Nanobody substitutions against a DUF1801 domain-containing protein

The binder, a nanobody, covered a largely helical surface of a DUF1801 domain-containing protein from a Chitinophagaceae bacterium, where nonpolar side chains lay among charged ones. All structures and binding effects were computed by assessing modelled interfaces, not measured.

Target sequence: MPGNVDAYLFTLTDPQQIIANRLRLLLFELVPEIQEKLSFNIPFYHYFGMFCYINAIPDGIDLGFCRGKDLVEEFPHLESRNRAIVASVTLYSLTDIYEKEVRAMIVAAALWNEEAKKKKIPMVKKMKPLKESSR

Starting binder: QVQLVESGGGLVQPRGSLRLSCAASGFPVSRTIISWYRQAPGKEREMVSTIFKTSKYKNYSDSVKGRFTISRDNAKNTVYLHMNSLKPEDTAVYYCNAVLGDSSPWGQGTQVTVSS

Backbone model:
């Protein structure tokens, strides 16, 4: 298995490789302080906590945002698919990055991660009702 | 073709108010993520405020929260930054930025100076 993100990306074939490389460039461009690490055998990104991941799928890439479920009203192509906090977008070409508004997703997700961290909003969505009624 | 033009900067007294405008051409500001950034001399550019696609979410840096308000006027294709209770620390060049599908254009900036 690859020991770092560079090695992982090198093992991919197109269209996964070209899409993943472009997403990596966008992440560092739009979120310059982002931290990159290979976790769970895929590229994971941290910015005020867990932020996003790049996952290879047949003929494409699944870009998952770790707090993405909170953003689905803003982005119609962001899908939660019954996950508790994650929502992801599926990309089969470089054109999909433009058409599915990935630049805007990255910016919105970064701002939300920072806000959620400062407000100490937990990643688990289910909260006991009494907590929210007291504040 | 795509352009953002900031205006409304100037010299203002402490505790004063100012409204900055970011006029867009070549794309609609409606449902576009628009941010205000600022850069003081010798410092890195920092985010000030962002208005999200639906205008439902607005984000503010801690240093301006409660004092600044971001808003959008779709008819004028313009985003505003309403700045109240200004401090000398708010002195900077203010830039707007739009997040488009394949680019993130910047304006030329407008100078805000708060006298000390």
């Amino acid at each position: 298995m690859p020991g770092n993100v560079d090695a992982y990306l090198f093992t991919l074939t197109d269209p996964q490789q070209i899409i993943a490389n472009r997403l990596r460039l966008l992440l560092f461009e739009l979120v310059p302080e982002i931290q990159e690490k290979l976790s769970f055998n895929i590229p994971f990104y941290h910015y005020f906590g867990m932020f996003c991941y790049i996952n290879a799928i047949p003929d494409g890439i699944d870009l998952g945002f770790c707090r993405g479920k909170d953003l689905v009203e803003e982005f119609p192509h962001l899908e939660s698919r019954n996950r508790a906090i994650v929502a992801s977008v599926t990309l089969y070409s470089l054109t999909d990055i433009y058409e599915k508004e990935v630049r805007a997703m990255i910016v919105a997700a970064a701002l939300w991660n920072e806000e959620a961290k400062k407000k100490k909003i937990p990643m688990v969505k289910k909260m006991k009702p009494l907590k929210e009624s007291s504040r | 073709q795509v352009q953002l033009v900031e205006s409304g900067g100037g010299l203002v007294q402490p505790r004063g108010s100012l409204r900055l405008s970011c006029a867009a051409s070549g794309f609609p500001v409606s449902r576009t993520i628009i941010s205000w950034y600022r850069q003081a001399p010798g410092k890195e550019r920092e985010m000030v405020s962002t208005i999200f696609k639906t205008s439902k979410y607005k984000n503010y840096s801690d240093s301006v929260k409660g004092r600044f308000t971001i808003s959008r006027d779709n008819a004028k294709n313009t985003v505003y930054l309403h700045m109240n209770s200004l401090k000398p620390e708010d002195t900077a060049v203010y830039y707007c930025n739009a997040v488009l599908g394949d680019s993130s254009p910047w304006g030329q900036g407008t100078q805000v100076t708060v006298s000390s």

Numbering is sequential along each chain, not by an antibody scheme. Substitutions and CDRs refer to the binder. Each mutant was built on and compared with the baseline, the best design up to that point.

1. With T54N+Y57K, predicted binding held steady, and the baseline stayed. In CDR2, N54 lost the threonine's hydrogen bond to target E74, while K57 replaced tyrosine packing with a salt bridge to that glutamate. The two effects may have cancelled.

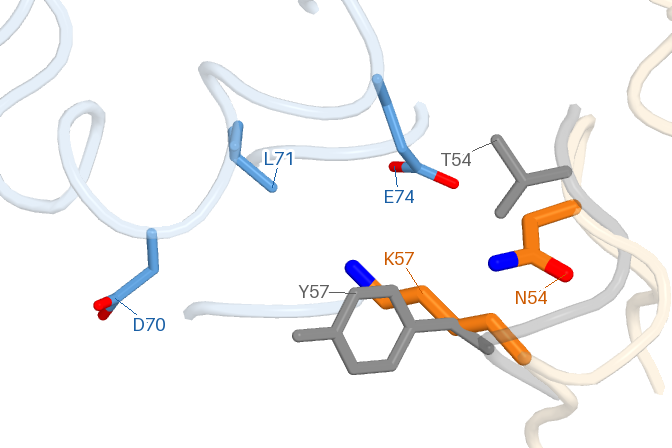
T54N+Y57K near target D70, L71 and E74, with old side chains gray, new ones orange and target residues blue. Here and below, any dashes link polar atoms that lie close in one sampled model; the text goes by what most predictions agree on, which may be fewer bonds.

2. The T50L+F52H mutant sharply reduced predicted affinity and was discarded. In CDR2, T50 had rested against target L111, and F52 against A108 and L111. A polar histidine or bulkier leucine might have suited this nonpolar patch poorly, but the mutant could not be placed reliably.

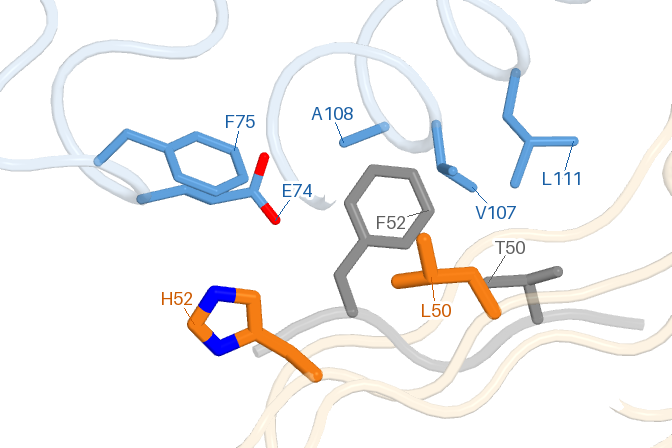
T50L+F52H near target A108 and L111.

3. I33L+N59I was notable for improving predicted binding, and became the baseline. CDR1 residue 33 moved its contact from target A104 to V107 and A108. In CDR2, I59 packed against target L111, which asparagine had only grazed. Better nonpolar coverage of this helix plausibly outweighed a hydrogen bond lost by binder K53.

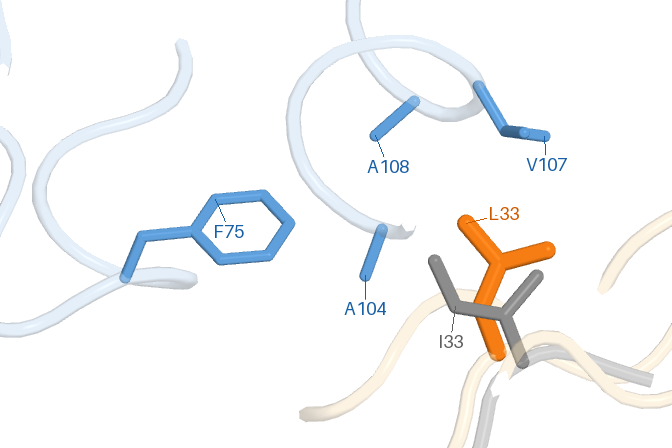
I33L near target A104, V107 and A108.

4. For F52G+I59N, predicted binding was severely impaired, and neither substitution was kept. Glycine gave up the ring's contacts with target A108 and L111. N59 also left L111, hydrogen-bonding to target E115 instead. The binder shifted, and its K65 lost a salt bridge to E115. Removing two nonpolar contacts together may have loosened the fit.

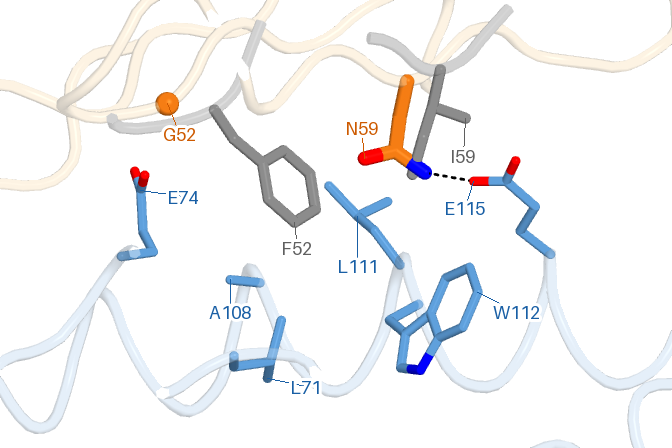
F52G+I59N near target A108, L111 and E115.

5. T54R+L100Q+D102T gave a steep predicted decline from the baseline, which stood. R54 still hydrogen-bonded to target E74 and also reached P76. In CDR3, residue 100 remained peripheral, while T102 lost most of the aspartate's contact with target Y98. These modest changes did not clearly explain so large a decline.

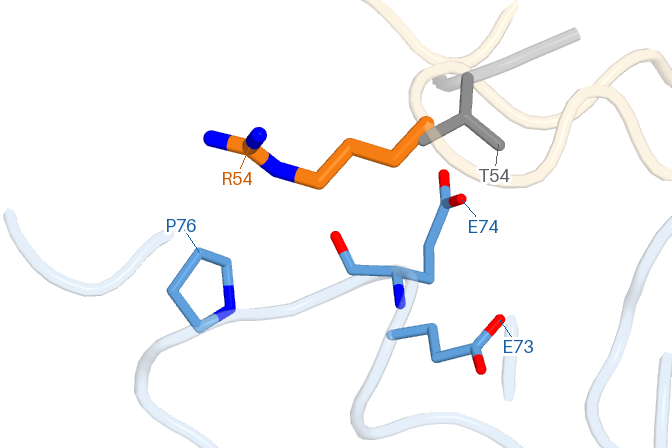
T54R near target E73, E74 and P76.

6. With L33R+Y57F, predicted binding weakened greatly, and the mutant was dropped without yielding a trustworthy model. L33 had contacted target V107 and A108, and Y57 had contacted target E74. Placing a charge against that nonpolar pair seemed a likelier cause than losing the tyrosine hydroxyl.

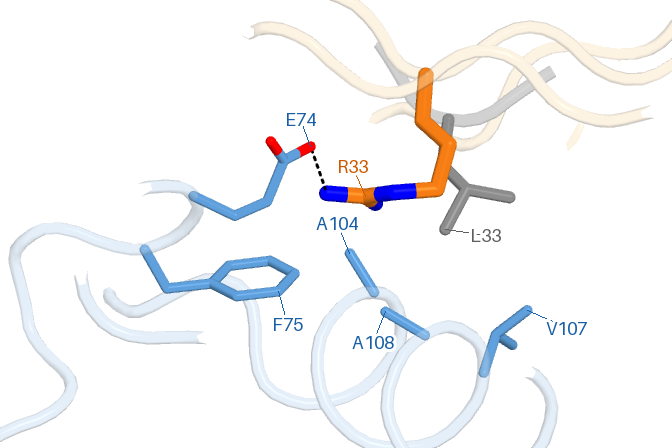
L33R near target A104, V107 and A108.

7. The I59T+S104T mutant lowered predicted affinity and was not retained. T104 in CDR3 preserved the serine's hydrogen bond to target R103. The smaller, more polar T59 lost target L111 and found no stable partner, which probably accounted for the decline.

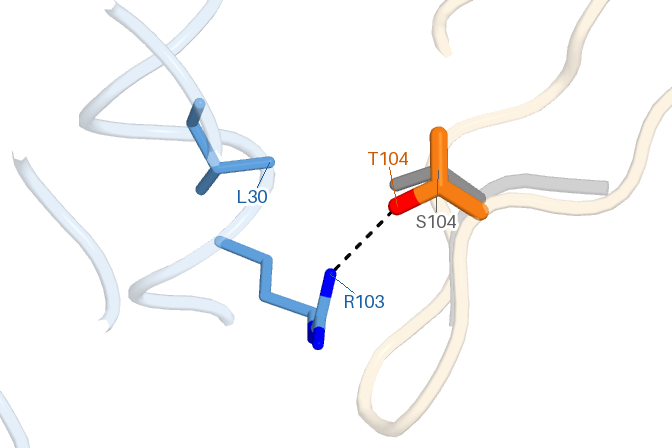
S104T near target L30 and R103.

8. I59K+D102V was notable for strongly impairing predicted binding, so the baseline remained. K59 abandoned target L111 and only brushed E115, forming no salt bridge despite their opposite charges. V102 still contacted target Y98, although loss of the aspartate could also have mattered.

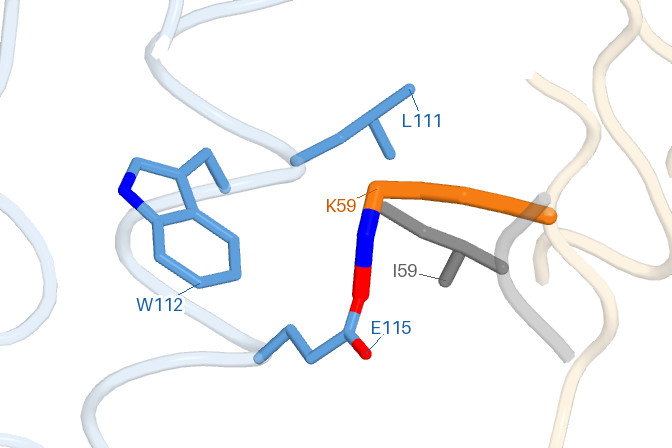
I59K near target L111, W112 and E115.

9. For T50M+Y57K, predicted binding was much poorer, and the pair was rejected. M50 still contacted target L111, but binder L33 lost target V107. K57 gave up the tyrosine's packing on target E74 without forming the salt bridge seen in mutant 1. Since Y57K had been tolerated there, crowding by methionine was a possible cause, though the baseline also differed.

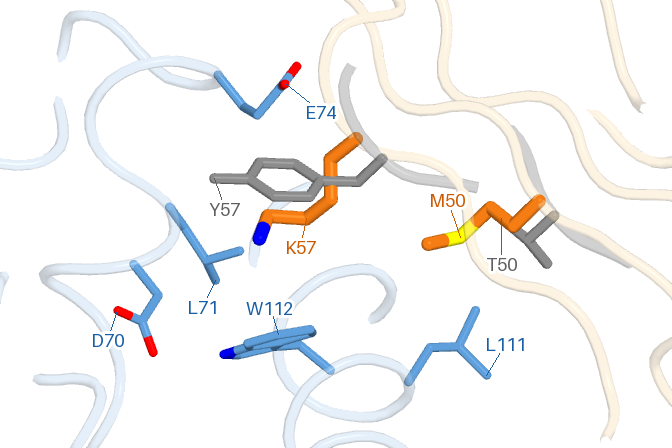
T50M+Y57K near target E74, L111 and W112.

10. K53L+T54R produced no clear predicted departure from the baseline and was not adopted. L53 in CDR2 lost the salt bridge to target E101 but still contacted F75. Both positions kept backbone hydrogen bonds to target E74, and binder Y57 moved onto target L71 and W112, perhaps compensating. This tolerance of R54 cast suspicion on the CDR3 substitutions in mutant 5.

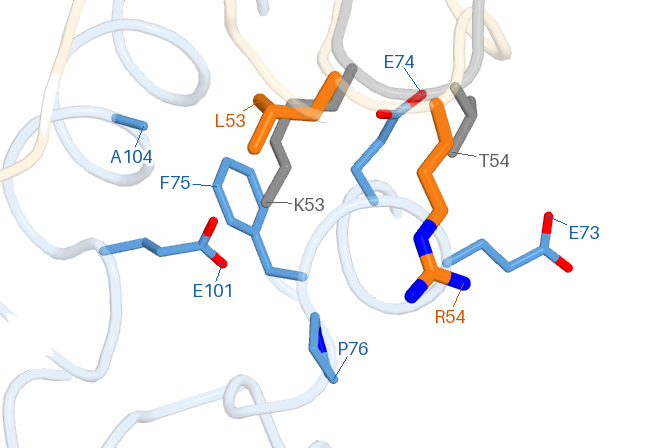
K53L+T54R near target E74, F75 and E101.

11. With P28S+F52G+T54L, predicted binding improved, and all three entered the baseline. CDR1 residue 28 had no lasting target contact before or after. G52 again gave up target A108 and L111, while L54 exchanged hydrogen bonds to target E74 for packing against E73 and E74. The contacts did not explain the gain, but the phenylalanine was evidently dispensable here, where, unlike in mutant 4, I59 remained.

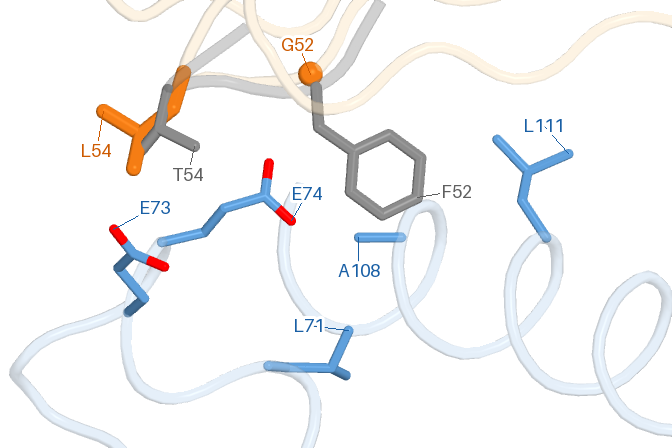
F52G+T54L near target E73, E74, A108 and L111.

12. The G52R+K53R mutant reduced predicted affinity and was set aside. R52 added a salt bridge to target E74. R53 kept the one to target E101 but lost lysine's packing against E74. The extra charge pair may not have repaid the cost of accommodating two adjacent arginines.

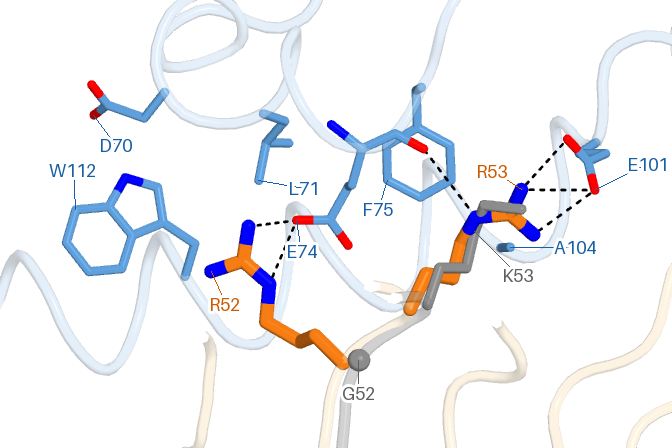
G52R+K53R near target E74, F75 and E101.

13. K56N+S104V was notable for a large loss of predicted binding, leaving the baseline unchanged. Neutral N56 in CDR2 lost the salt bridge to target E73. V104, lacking a hydroxyl, lost the hydrogen bond to target R103 and only skimmed L30. Either polar contact, or both, could have been responsible.

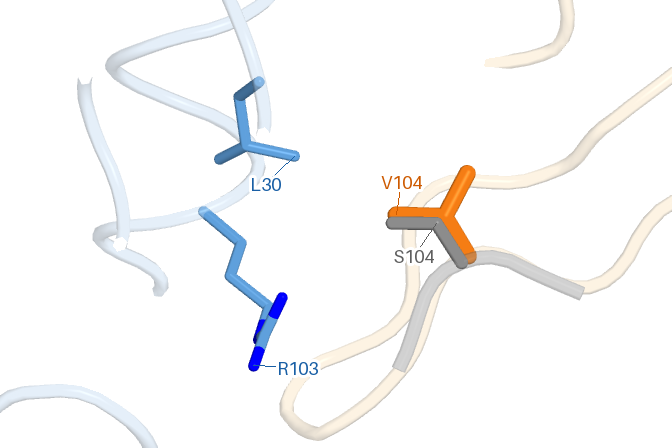
S104V near target L30 and R103.

14. For L54T+G101N, predicted binding was improved, and both were carried forward. The restored T54 regained its hydrogen bonds to target E74. In CDR3, N101 packed against target Y98 and hydrogen-bonded to its backbone, where glycine had made little contact. Binder Y57 gained target L71 and A108, and framework M47 reached target L111 as I59 left it. The added hydrogen bonds probably helped, though neither substitution was tested alone.

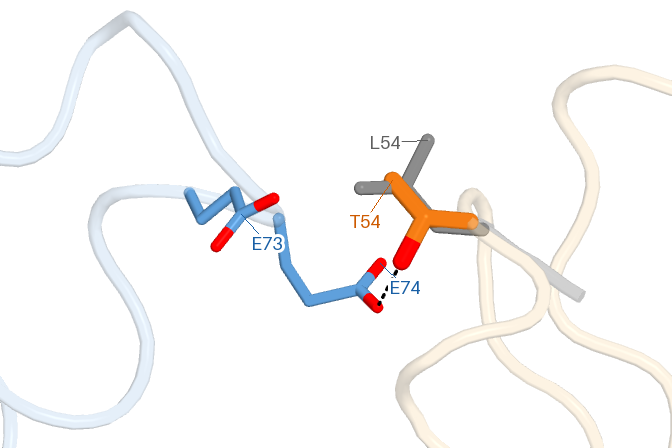
L54T near target E73 and E74.

15. L33D+G52R+I59A gave a pronounced predicted decline from the baseline and was discarded. D33 lost target V107 and A108 and lay near the like-charged E101, a likely source of repulsion. The binder shifted: R52 formed salt bridges to target E74 and E101, binder K53 lost several contacts, and A59 touched target L111 instead of E115.

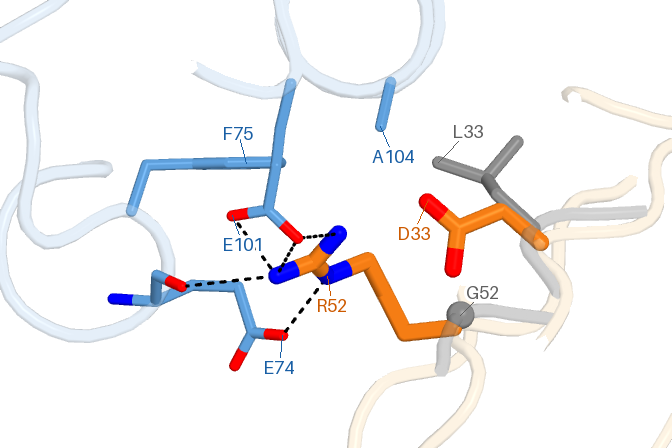
L33D+G52R near target E74, F75 and E101, with the previous binder overlaid on the new pose.

16. With V99D+D102W+S103T, predicted binding weakened drastically, and the baseline was kept. In CDR3, V99 had nestled against target R103, A104 and V107, D102 had contacted target Y98, and S103 had been marginal. Burying a carboxylate or fitting a tryptophan could have been costly, but no dependable complex was obtained.

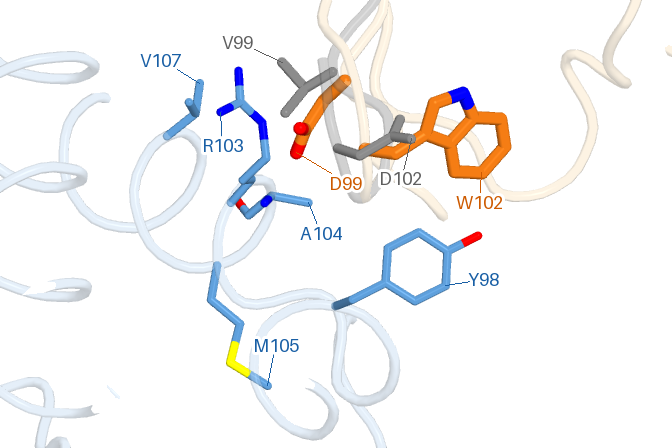
V99D+D102W near target Y98, R103, A104 and V107, with the mutant overlaid on the earlier pose.

17. The T50Y+I59W mutant greatly reduced predicted affinity and was rejected. Both rings contacted target L111, and W59 added a hydrogen bond to target E115. However, binder L33 lost target A108, and K53 and T54 lost packing against target E101 and E74, respectively. The added bulk may have disturbed these neighbouring contacts.

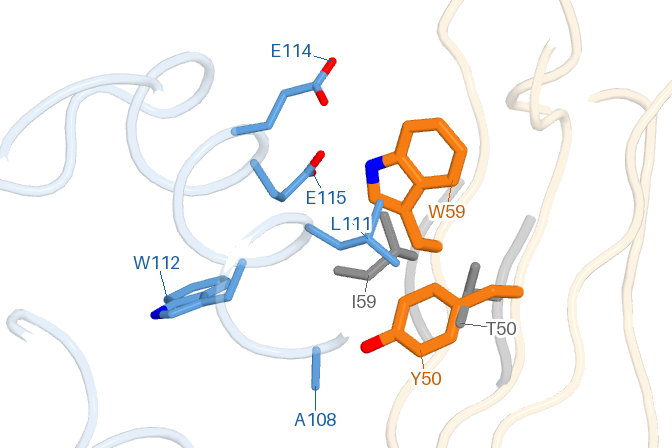
T50Y+I59W near target L111 and E115.

Mutant 14 was the best design overall. It differed from the start by P28S+I33L+F52G+N59I+G101N, had a confidently modelled interface and was predicted to bind far better.

Final binder: QVQLVESGGGLVQPRGSLRLSCAASGFSVSRTLISWYRQAPGKEREMVSTIGKTSKYKIYSDSVKGRFTISRDNAKNTVYLHMNSLKPEDTAVYYCNAVLNDSSPWGQGTQVTVSS

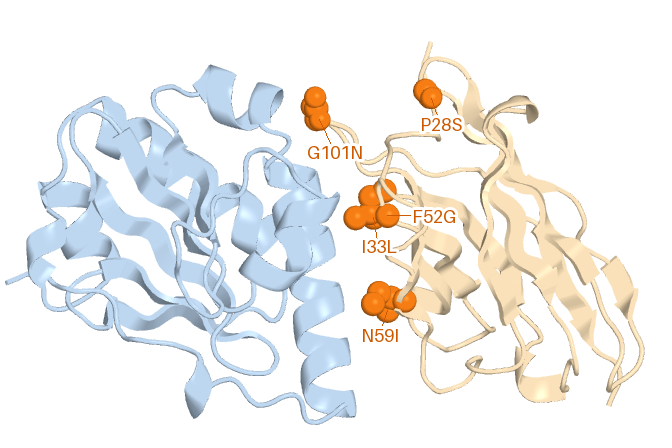
The final complex, with the target pale blue, the binder pale orange and side chains differing from the start as orange spheres.

Although no substitution was tested alone, the predictions favored medium-sized nonpolar side chains against the target helix bearing A104, V107, A108 and L111, supplied by binder L33, V99 and M47. They also favored a compact threonine at binder position 50 and isoleucine at 59, beside target L111 and E115. Glycine sufficed at 52 when I59 was present.

Around this core, the favored design paired binder K56, K53 and K65 with target E73, E101 and E115, respectively, and engaged target E74 through T54 and Y57. Positions 53 and 54 tolerated some alternatives. In CDR3, the predictions favored N101 and D102 against target Y98, and a small hydroxyl side chain at 104 for target R103. They disfavored mutants that placed a charge at binder position 33 or 99, enlarged 50, put arginine at 52, or replaced I59 or D102, even when new salt bridges or hydrogen bonds formed.